Substitutions in a nanobody designed against a ketosteroid isomerase

The target was a ketosteroid isomerase from Sphingobacteriaceae, possibly a single domain of the full protein. The binding site comprised a largely aromatic pocket formed by helices and strands, together with neighbouring loops and the polar C-terminal segment.

Target sequence: MKNAMILHKANEFVKKGNYESFLAYCTQDTKWVFVGERILEGRDKVREYMKEFYLEPPVFTVEKTIEDGSYVTVTGEITLKAANGTYNHYDYCDVWRFENGKIAELKAFVIEKKS

Starting nanobody (VHH) sequence: EVQLVESGGGVVQPGGSLRLSCAASGFTSRFFTDYWYRQAAGIERELIASISSAGNTYYVDSVKGRFTISRDNSENTMYLQMNSLRAEDTGLYYCARQRVPIGFLVFTLSDKNFYWGQGTLVTVSS

Co-folded model of the target and the binder:
């Protein structure tokens, strides 16, 4: 099974708000870098982050998925409803590294779009 | 440790102008939306304008064309330029900042990521 298919399965749990099932796809020592924002070291830190910020399932698209070796790169768009009732739009590029079919690293690049 | 400090309130005649400032400190995230709210006596605090970290703006209908929100990222300060002021614009004006938890996929925002200033009074009277 290609790592891109594993990532797709994991992200379907995120879409449905099942974050614990998603976390089961992560290694215990998984490392997530949100470029220019923060670093999360370990699955427990990722869980804490999701508990604090992932209050409702996200709305996002997948435009391109590129797999080479242990890496999967995904690009797309994210839409988030702001407190003012309007929508903020973002382009994202996520670089995932896999170890033995599990998510070992994420390096995420996000840019808010001008509307 | 996040602090927002408003300034620029005062007394002005109808038709006049004021420029409010909101200086932010203690904020390290580059993803946020800044807001101006106002509260008139006996009324709930109402949103009047917002500006996202990318500069996307929103205004309620009652202030469109009269108020302009802007931000100077080099000074970490946002502004509200208020023109053609009316008596009904009188109230306590609050700035607020909402941290947007950007990383892996964007999610619905929590009120716990919302920070408020203390308010600055604007009085429009003849």
């Amino acid at each position: 099974m290609k790592n891109a298919m594993i990532l797709h399965k994991a992200n379907e749990f995120v879409k449905k708000g099942n974050y614990e099932s998603f976390l089961a796809y992560c290694t215990q020592d998984t490392k997530w870098v949100f470029v220019g924002e923060r670093i999360l070291e370990g699955r427990d830190k990722v869980r804490e982050y999701m508990k604090e910020f992932y209050l409702e399932p996200p709305v996002f698209t997948v435009e391109k998925t590129i797999e080479d070796g242990s890496y999967v790169t995904v690009t797309g768009e994210i839409t988030l409803k702001a407190a003012n009732g309007t929508y903020n739009h973002y382009d994202y590029c996520d670089v995932w590294r896999f170890e033995n079919g599990k998510i070992a690293e994420l390096k995420a690049f996000v840019i808010e779009k001008k509307s | 440790e996040v602090q927002l400090v408003e300034s620029g309130g005062g007394v002005v005649q109808p038709g006049g102008s004021l420029r409010l400032s909101c200086a932010a400190s203690g904020f390290t995230s580059r993803f946020f939306t800044d807001y101006w709210y106002r509260q008139a006596a006996g009324i709930e605090r109402e949103l009047i304008a917002s500006i996202s970290s990318a500069g996307n703006t929103y205004y309620v209908d009652s202030v469109k064309g009269r108020f302009t929100i802007s931000r100077d990222n080099s000074e970490n300060t946002m502004y509200l330029q208020m023109n053609s002021l009316r008596a009904e614009d009188t109230g306590l004006y609050y700035c607020a900042r909402q941290r947007v938890p950007i990383g892996f996929l964007v999610f619905t925002l929590s009120d716990k990521n919302f920070y408020w200033g203390q308010g600055t009074l604007v009085t429009v009277s003849s």

All structures and effects on binding were computed, and none was measured. Numbering is sequential along each chain and follows no antibody scheme. In each round, a script made substitutions in the template, meaning the best binder so far, and the variant was compared with that template.

Round 1 combined P101V and L105G in CDR3 and came out ahead in the prediction. Pro101 had rested on target Phe53 and made a backbone hydrogen bond to target Tyr49, whereas valine packed against both rings and the backbone of binder Ile102 took over the bond. Glycine gave up most of the packing that Leu105 had made with target Pro58, Phe60 and Ile78. A more flexible loop may have settled better into the site, although neither substitution was tested alone. Both entered the template.

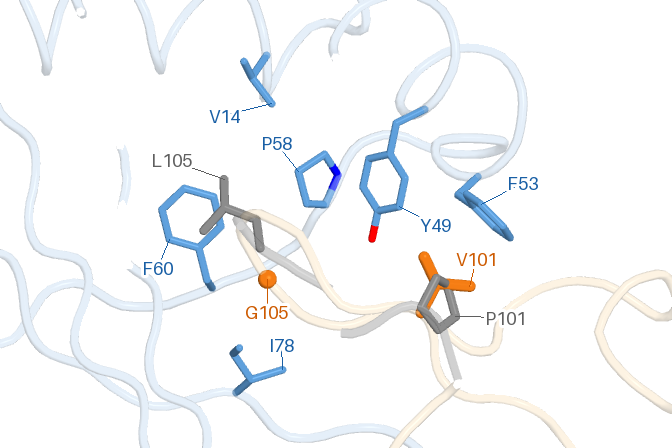
P101V and L105G are shown with old side chains in gray, new ones in orange, and target residues including Tyr49, Phe53, Phe60 and Ile78 in blue. Only one of the repeated predictions is pictured each time, with dashes for its possible hydrogen bonds; the text goes by what most predictions agree on, which may be fewer bonds.

In round 2, F31H and T33I in CDR1 left predicted affinity about the same. Histidine replaced the packing of Phe31 on target Tyr90, Val110, Ile111 and Glu112 with a hydrogen bond to the Val110 backbone. Binder position 33 made the opposite trade, from a hydrogen bond with target Asn88 to nonpolar contact with target Ala82. Neither substitution was kept.

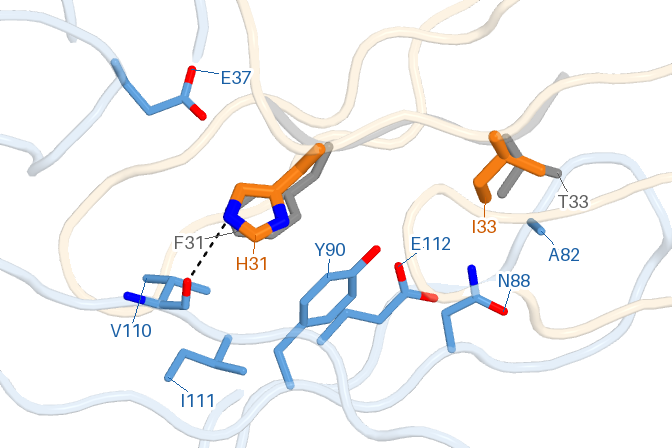
F31H and T33I are shown with target Ala82, Asn88, Tyr90 and Val110.

Round 3 joined F31H to the CDR3 substitutions I102V and F107A, and the variant came out level in the prediction. His31 again bonded to the backbone of target Val110. The shorter Val102 kept contact with target Val110 but lost Phe34 and Glu37, while Ala107 settled against target Leu80, which phenylalanine had only grazed. The template stayed as it was.

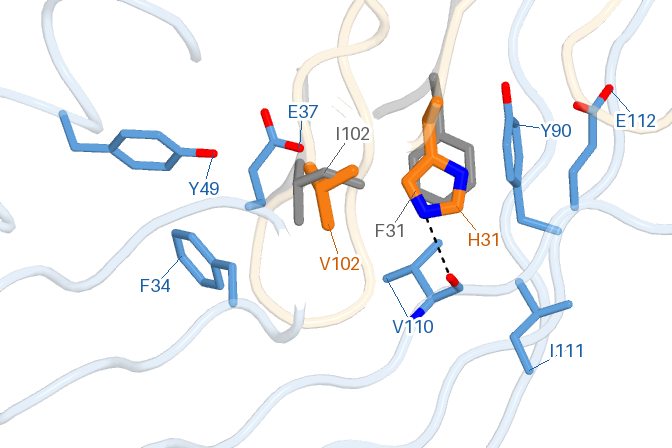
F31H and I102V are shown with target Phe34, Glu37, Tyr90 and Val110.

Round 4 introduced S52R and S53N in CDR2 with F104A in CDR3, a set expected to reduce affinity greatly. The variant could not be placed reliably on the target. In the template, both serines hydrogen-bonded to target Glu112, and Phe104 sat among target Val14, Phe22, Trp32, Trp96 and Leu106. Disrupting the polar contacts or emptying this hydrophobic pocket could each explain the result, and the set was discarded.

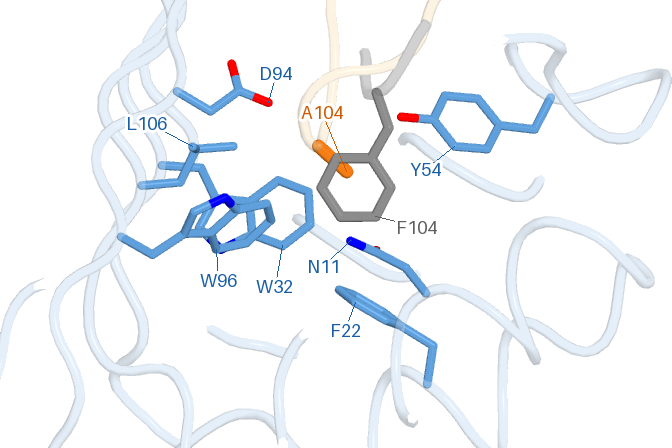
F104A is shown with target Phe22, Trp32, Trp96 and Leu106.

For I102V and L109I, both in CDR3, round 5 predicted no clear change. Val102 retained only the contact with target Val110, and Ile109 reached target Leu80 where leucine had lacked a consistent partner. The new contact brought no evident net benefit, and the template was retained.

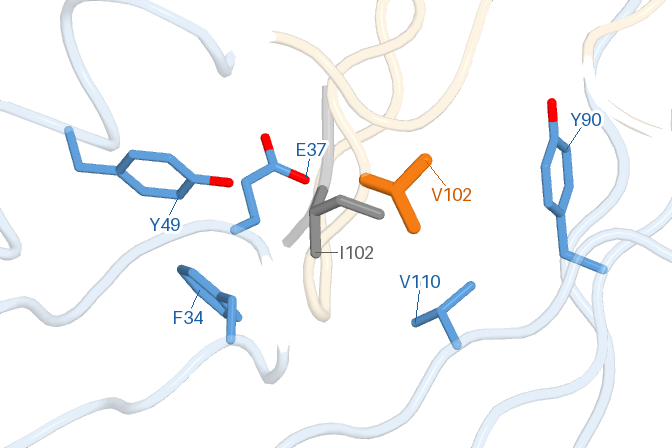
I102V is shown with target Phe34, Glu37, Tyr90 and Val110.

Round 6 tested I102V alone, which came out even in the prediction and was not adopted. Valine, one carbon shorter, kept the packing on target Val110 and the backbone bond to target Tyr49. The lost contacts with target Phe34 and Glu37 therefore appeared dispensable at this position.

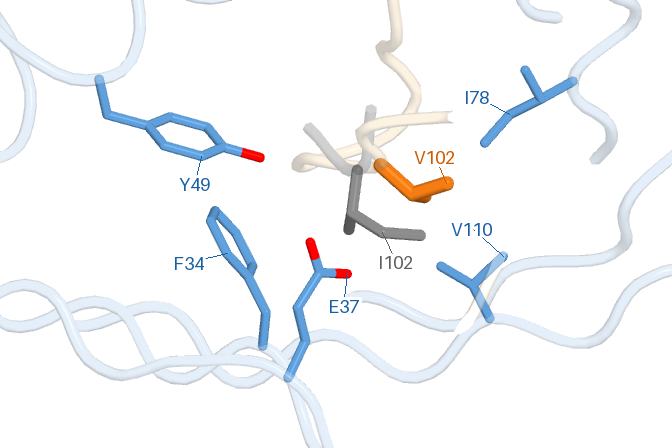
I102V is shown with target Phe34, Glu37, Tyr49 and Val110.

In round 7, S52P in CDR2 and F107R in CDR3 fell far behind in the prediction and were dropped. No dependable model of the complex emerged. Proline lacks the hydroxyl through which Ser52 bonded to target Glu112, and arginine put a charge where Phe107 had brushed the nonpolar target Leu80. Either change might have been responsible.

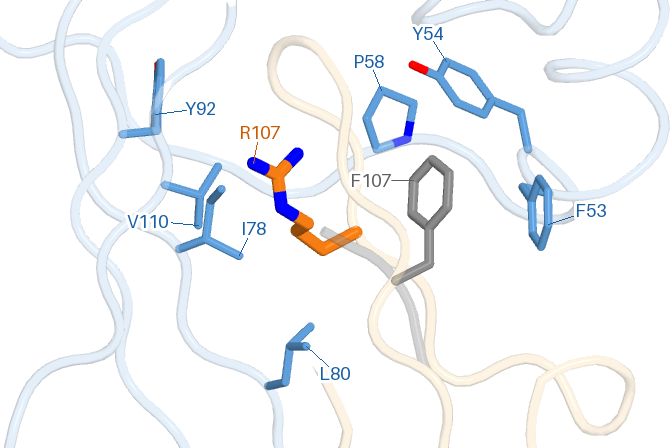
F107R is shown with target Phe53, Tyr54, Ile78 and Leu80.

Round 8 placed R99L, I102W and V106M in CDR3, with little effect on expected affinity. Binder position 99 stayed at the fringe of target Phe53, and Met106 lost the packing that valine had made with target Ile78. Tryptophan added contact with target Ala108 and a hydrogen bond to target Glu37, but the backbone bonds from binder positions 102 and 104 to target Tyr49 and Tyr54 disappeared. Gains and losses may have cancelled, and the template was unchanged.

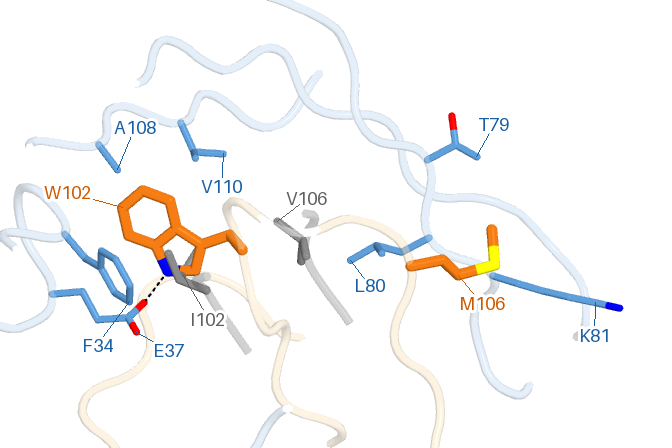
I102W and V106M are shown with target Phe34, Glu37, Leu80, Ala108 and Val110.

Round 9 paired T33I in CDR1 with I102V in CDR3, and the pair was expected to enhance affinity. Ile33 packed against target Ala82 in place of the threonine bond to target Asn88, while Val102 kept only its contact with target Val110. Because I102V alone had been neutral, the gain probably involved Ile33. T33I had not helped alongside F31H, however, so its benefit may depend on context. Both substitutions were carried forward.

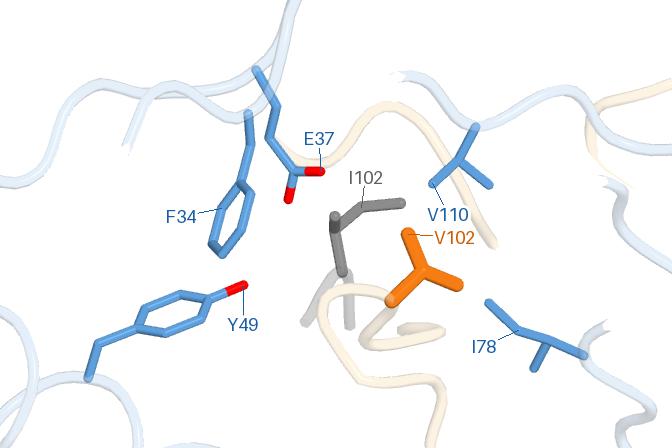
I102V is shown with target Phe34, Tyr49, Ile78 and Val110.

In round 10, the adjacent CDR3 substitutions F107A, T108Y and L109A came out ahead in the prediction. Thr108 had only skimmed the target, whereas tyrosine packed against target Phe53 and Leu55, a nonpolar patch suited to an aromatic ring. Ala107 kept contact with target Leu80 and added Tyr90, and Ala109 also met Leu80. The small neighbours may have made room for the ring, but the individual contributions were not separated. All three joined the template.

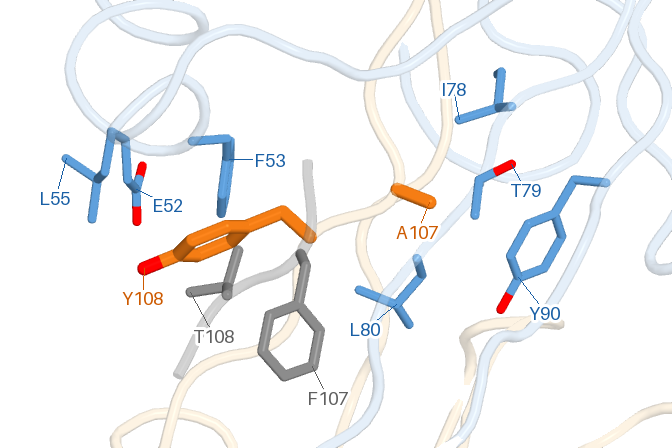
F107A and T108Y are shown with target Phe53, Leu55, Leu80 and Tyr90, with the old binder overlaid on the new pose.

Round 11 made N56S in CDR2 and V102W in CDR3, which together were expected to reduce affinity sharply. Asn56 had hydrogen-bonded to target Lys113 and Ser115 and lain against Lys114, but the shorter serine scarcely reached Ser115. Tryptophan left target Tyr90 and gained Phe34, Glu37 and Ala108. Since it had been tolerated in round 8, the loss of Asn56 was the likelier cause. Neither was kept.

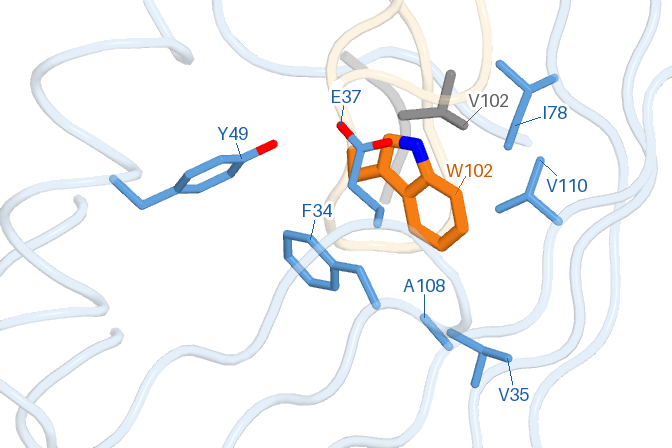
V102W is shown with target Phe34, Glu37, Ala108 and Val110.

With S52H and A54Y in CDR2, round 12 came out far behind in the prediction. His52 lay against target Asn88 instead of bonding to target Glu112. Binder Tyr54 still touched that glutamate, but the backbone bonds to it from binder positions 53 and 54 were lost, as was part of the hold of Asn56 on the target's C terminus. The larger side chains probably displaced a loop that fitted closely around the carboxylate. The variant was set aside.

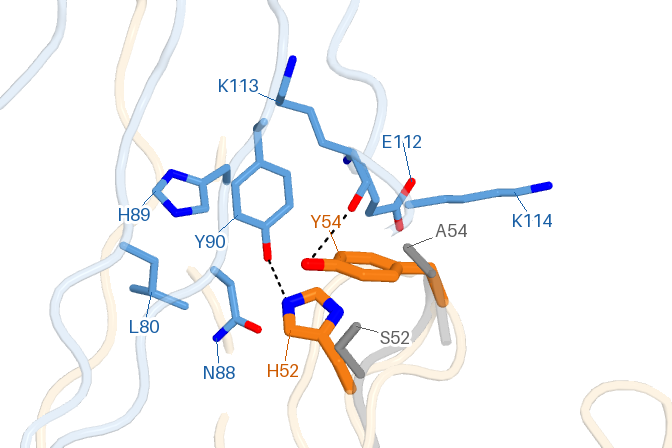
S52H and A54Y are shown with target Asn88, Glu112, Lys113 and Lys114.

Round 13 changed only CDR2, through S50Y, and was expected to enhance affinity. Serine had hydrogen-bonded to target Asn84. Tyrosine instead packed against target Ala83 and bonded to target Thr86, while binder Tyr58 picked up a bond to Asn84. The longer side chain apparently suited this target turn by offering both a ring and a hydroxyl. The variant became the template.

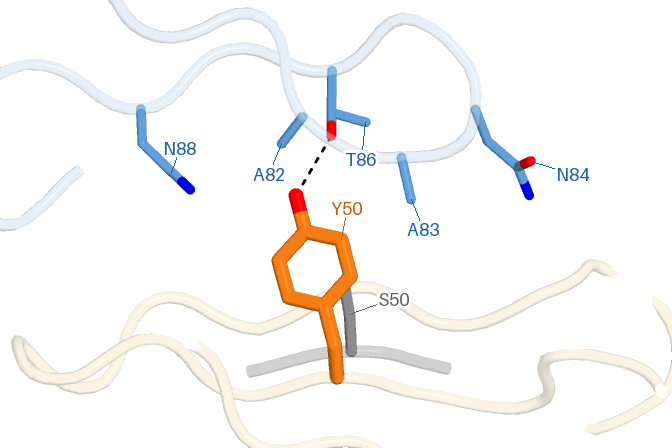
S50Y is shown with target Ala83, Asn84 and Thr86.

In round 14, Y58K in CDR2 and G105V in CDR3 came out behind in the prediction. Lysine kept contact with target Thr86 but lost the hydrogen bond and packing that tyrosine had made with target Asn84. Valine packed against target Pro58 and Phe60, which glycine had hardly contacted. The lost tyrosine contacts or a stiffer CDR3 could have outweighed that gain, and the pair was rejected.

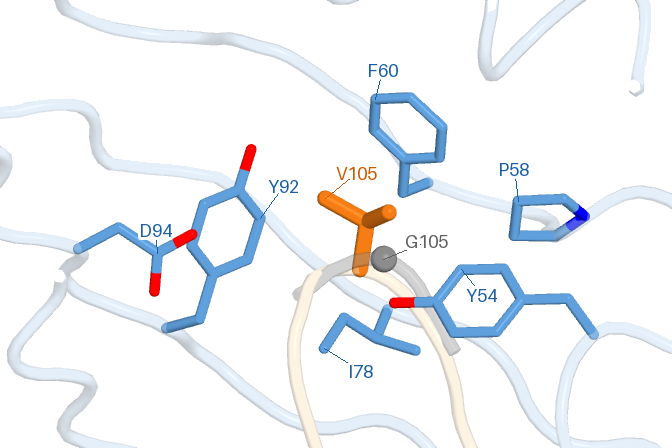
G105V is shown with target Tyr54, Pro58, Phe60 and Ile78.

Round 15 tested N56Y alone in CDR2, and a large reduction in affinity was predicted. Tyrosine rested on target Ser115 but made none of the hydrogen bonds that asparagine had formed with target Lys113 and Ser115. Binder Ser53 also lost its backbone bond to target Glu112. Together with round 11, this suggested that the site needed the length and bonding pattern of the asparagine amide, which remained in the template.

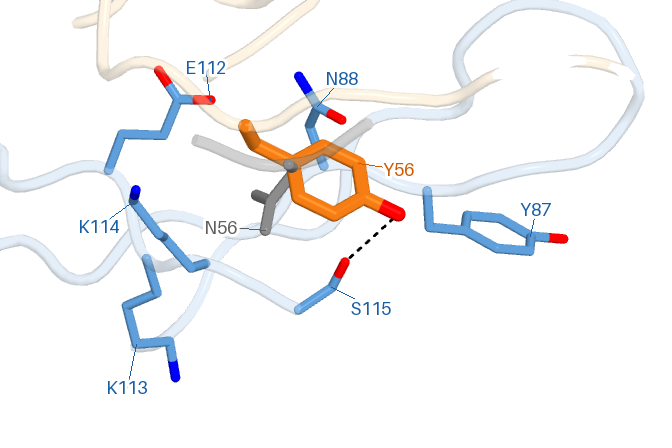
N56Y is shown with target Glu112, Lys113, Lys114 and Ser115.

Round 16 combined F31Y in CDR1 with A107I in CDR3 and fell far behind in the prediction. Tyr31 gained a hydrogen bond to the backbone of target Val110 but left target Tyr90, and Ile107 added target Ile78 to the contacts made by alanine. Elsewhere, binder Arg30 lost its own bond to Val110, and binder Ser53 lost its backbone bond to target Glu112. These shifts did not clearly explain so large an effect or identify the substitution responsible. Both were discarded.

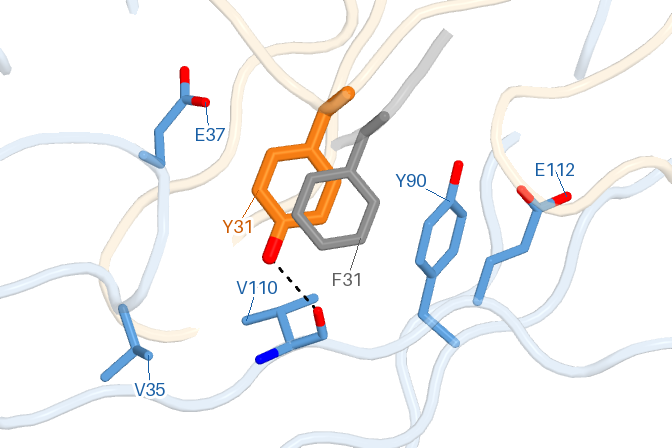
F31Y is shown with target Glu37, Tyr90, Val110 and Glu112.

In round 17, S52Q alone in CDR2 was expected to reduce affinity greatly and was not retained. Like histidine before it, glutamine lay against target Asn88 and gave up the hydrogen bond to target Glu112. Polarity alone thus seemed insufficient, and a need for the small serine hydroxyl would fit the arginine, proline and histidine variants as well.

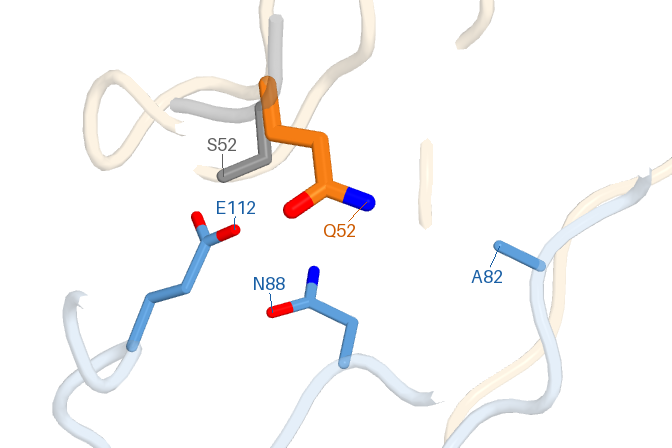
S52Q is shown with target Ala82, Asn88 and Glu112.

The best design was the template from round 13, carrying T33I, S50Y, P101V, I102V, L105G, F107A, T108Y and L109A. It came out far ahead of the starting nanobody in the prediction, and its interface was modelled with confidence.

Final sequence: EVQLVESGGGVVQPGGSLRLSCAASGFTSRFFIDYWYRQAAGIERELIAYISSAGNTYYVDSVKGRFTISRDNSENTMYLQMNSLRAEDTGLYYCARQRVVVGFGVAYASDKNFYWGQGTLVTVSS

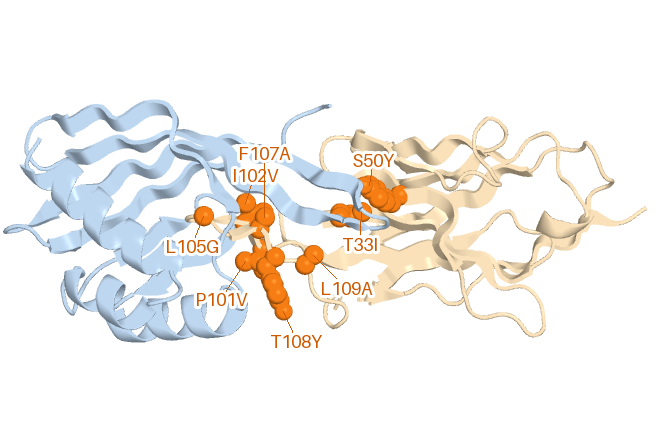
The final complex is shown with the target in pale blue, the binder in pale orange, and the side chains that differ from the start as orange spheres.

Overall, the predictions favored a binder that combined precise polar contacts from CDR2 with hydrophobic packing from CDR3. In CDR2, they favored a compact Ser52, Ser53 and Ala54 around target Glu112, Asn56 against the target's C terminus, and tyrosines at 50 and 58 along target Ala83 to Thr86. Single substitutions supported Tyr50, Ser52 and Asn56 most directly. In CDR1, Ser29, Arg30 and Phe31 covered the region around target Glu37 and Val110, and isoleucine at 33 appeared useful in combination.

In CDR3, the favored arrangement placed Phe104 in the aromatic pocket, Val101 on target Tyr49 and Phe53, and Tyr108 on target Phe53 and Leu55. It included glycine at 105 and alanines at 107 and 109, although all of these preferences came from grouped substitutions. Binder position 102 accepted either isoleucine or valine. The predictions argued most strongly against replacing binder Ser52 or Asn56. With less certainty, they also disfavored removing the rings of binder Phe104 or Tyr58, and placing tyrosine at 31 or 54, valine at 105, or arginine or isoleucine at 107.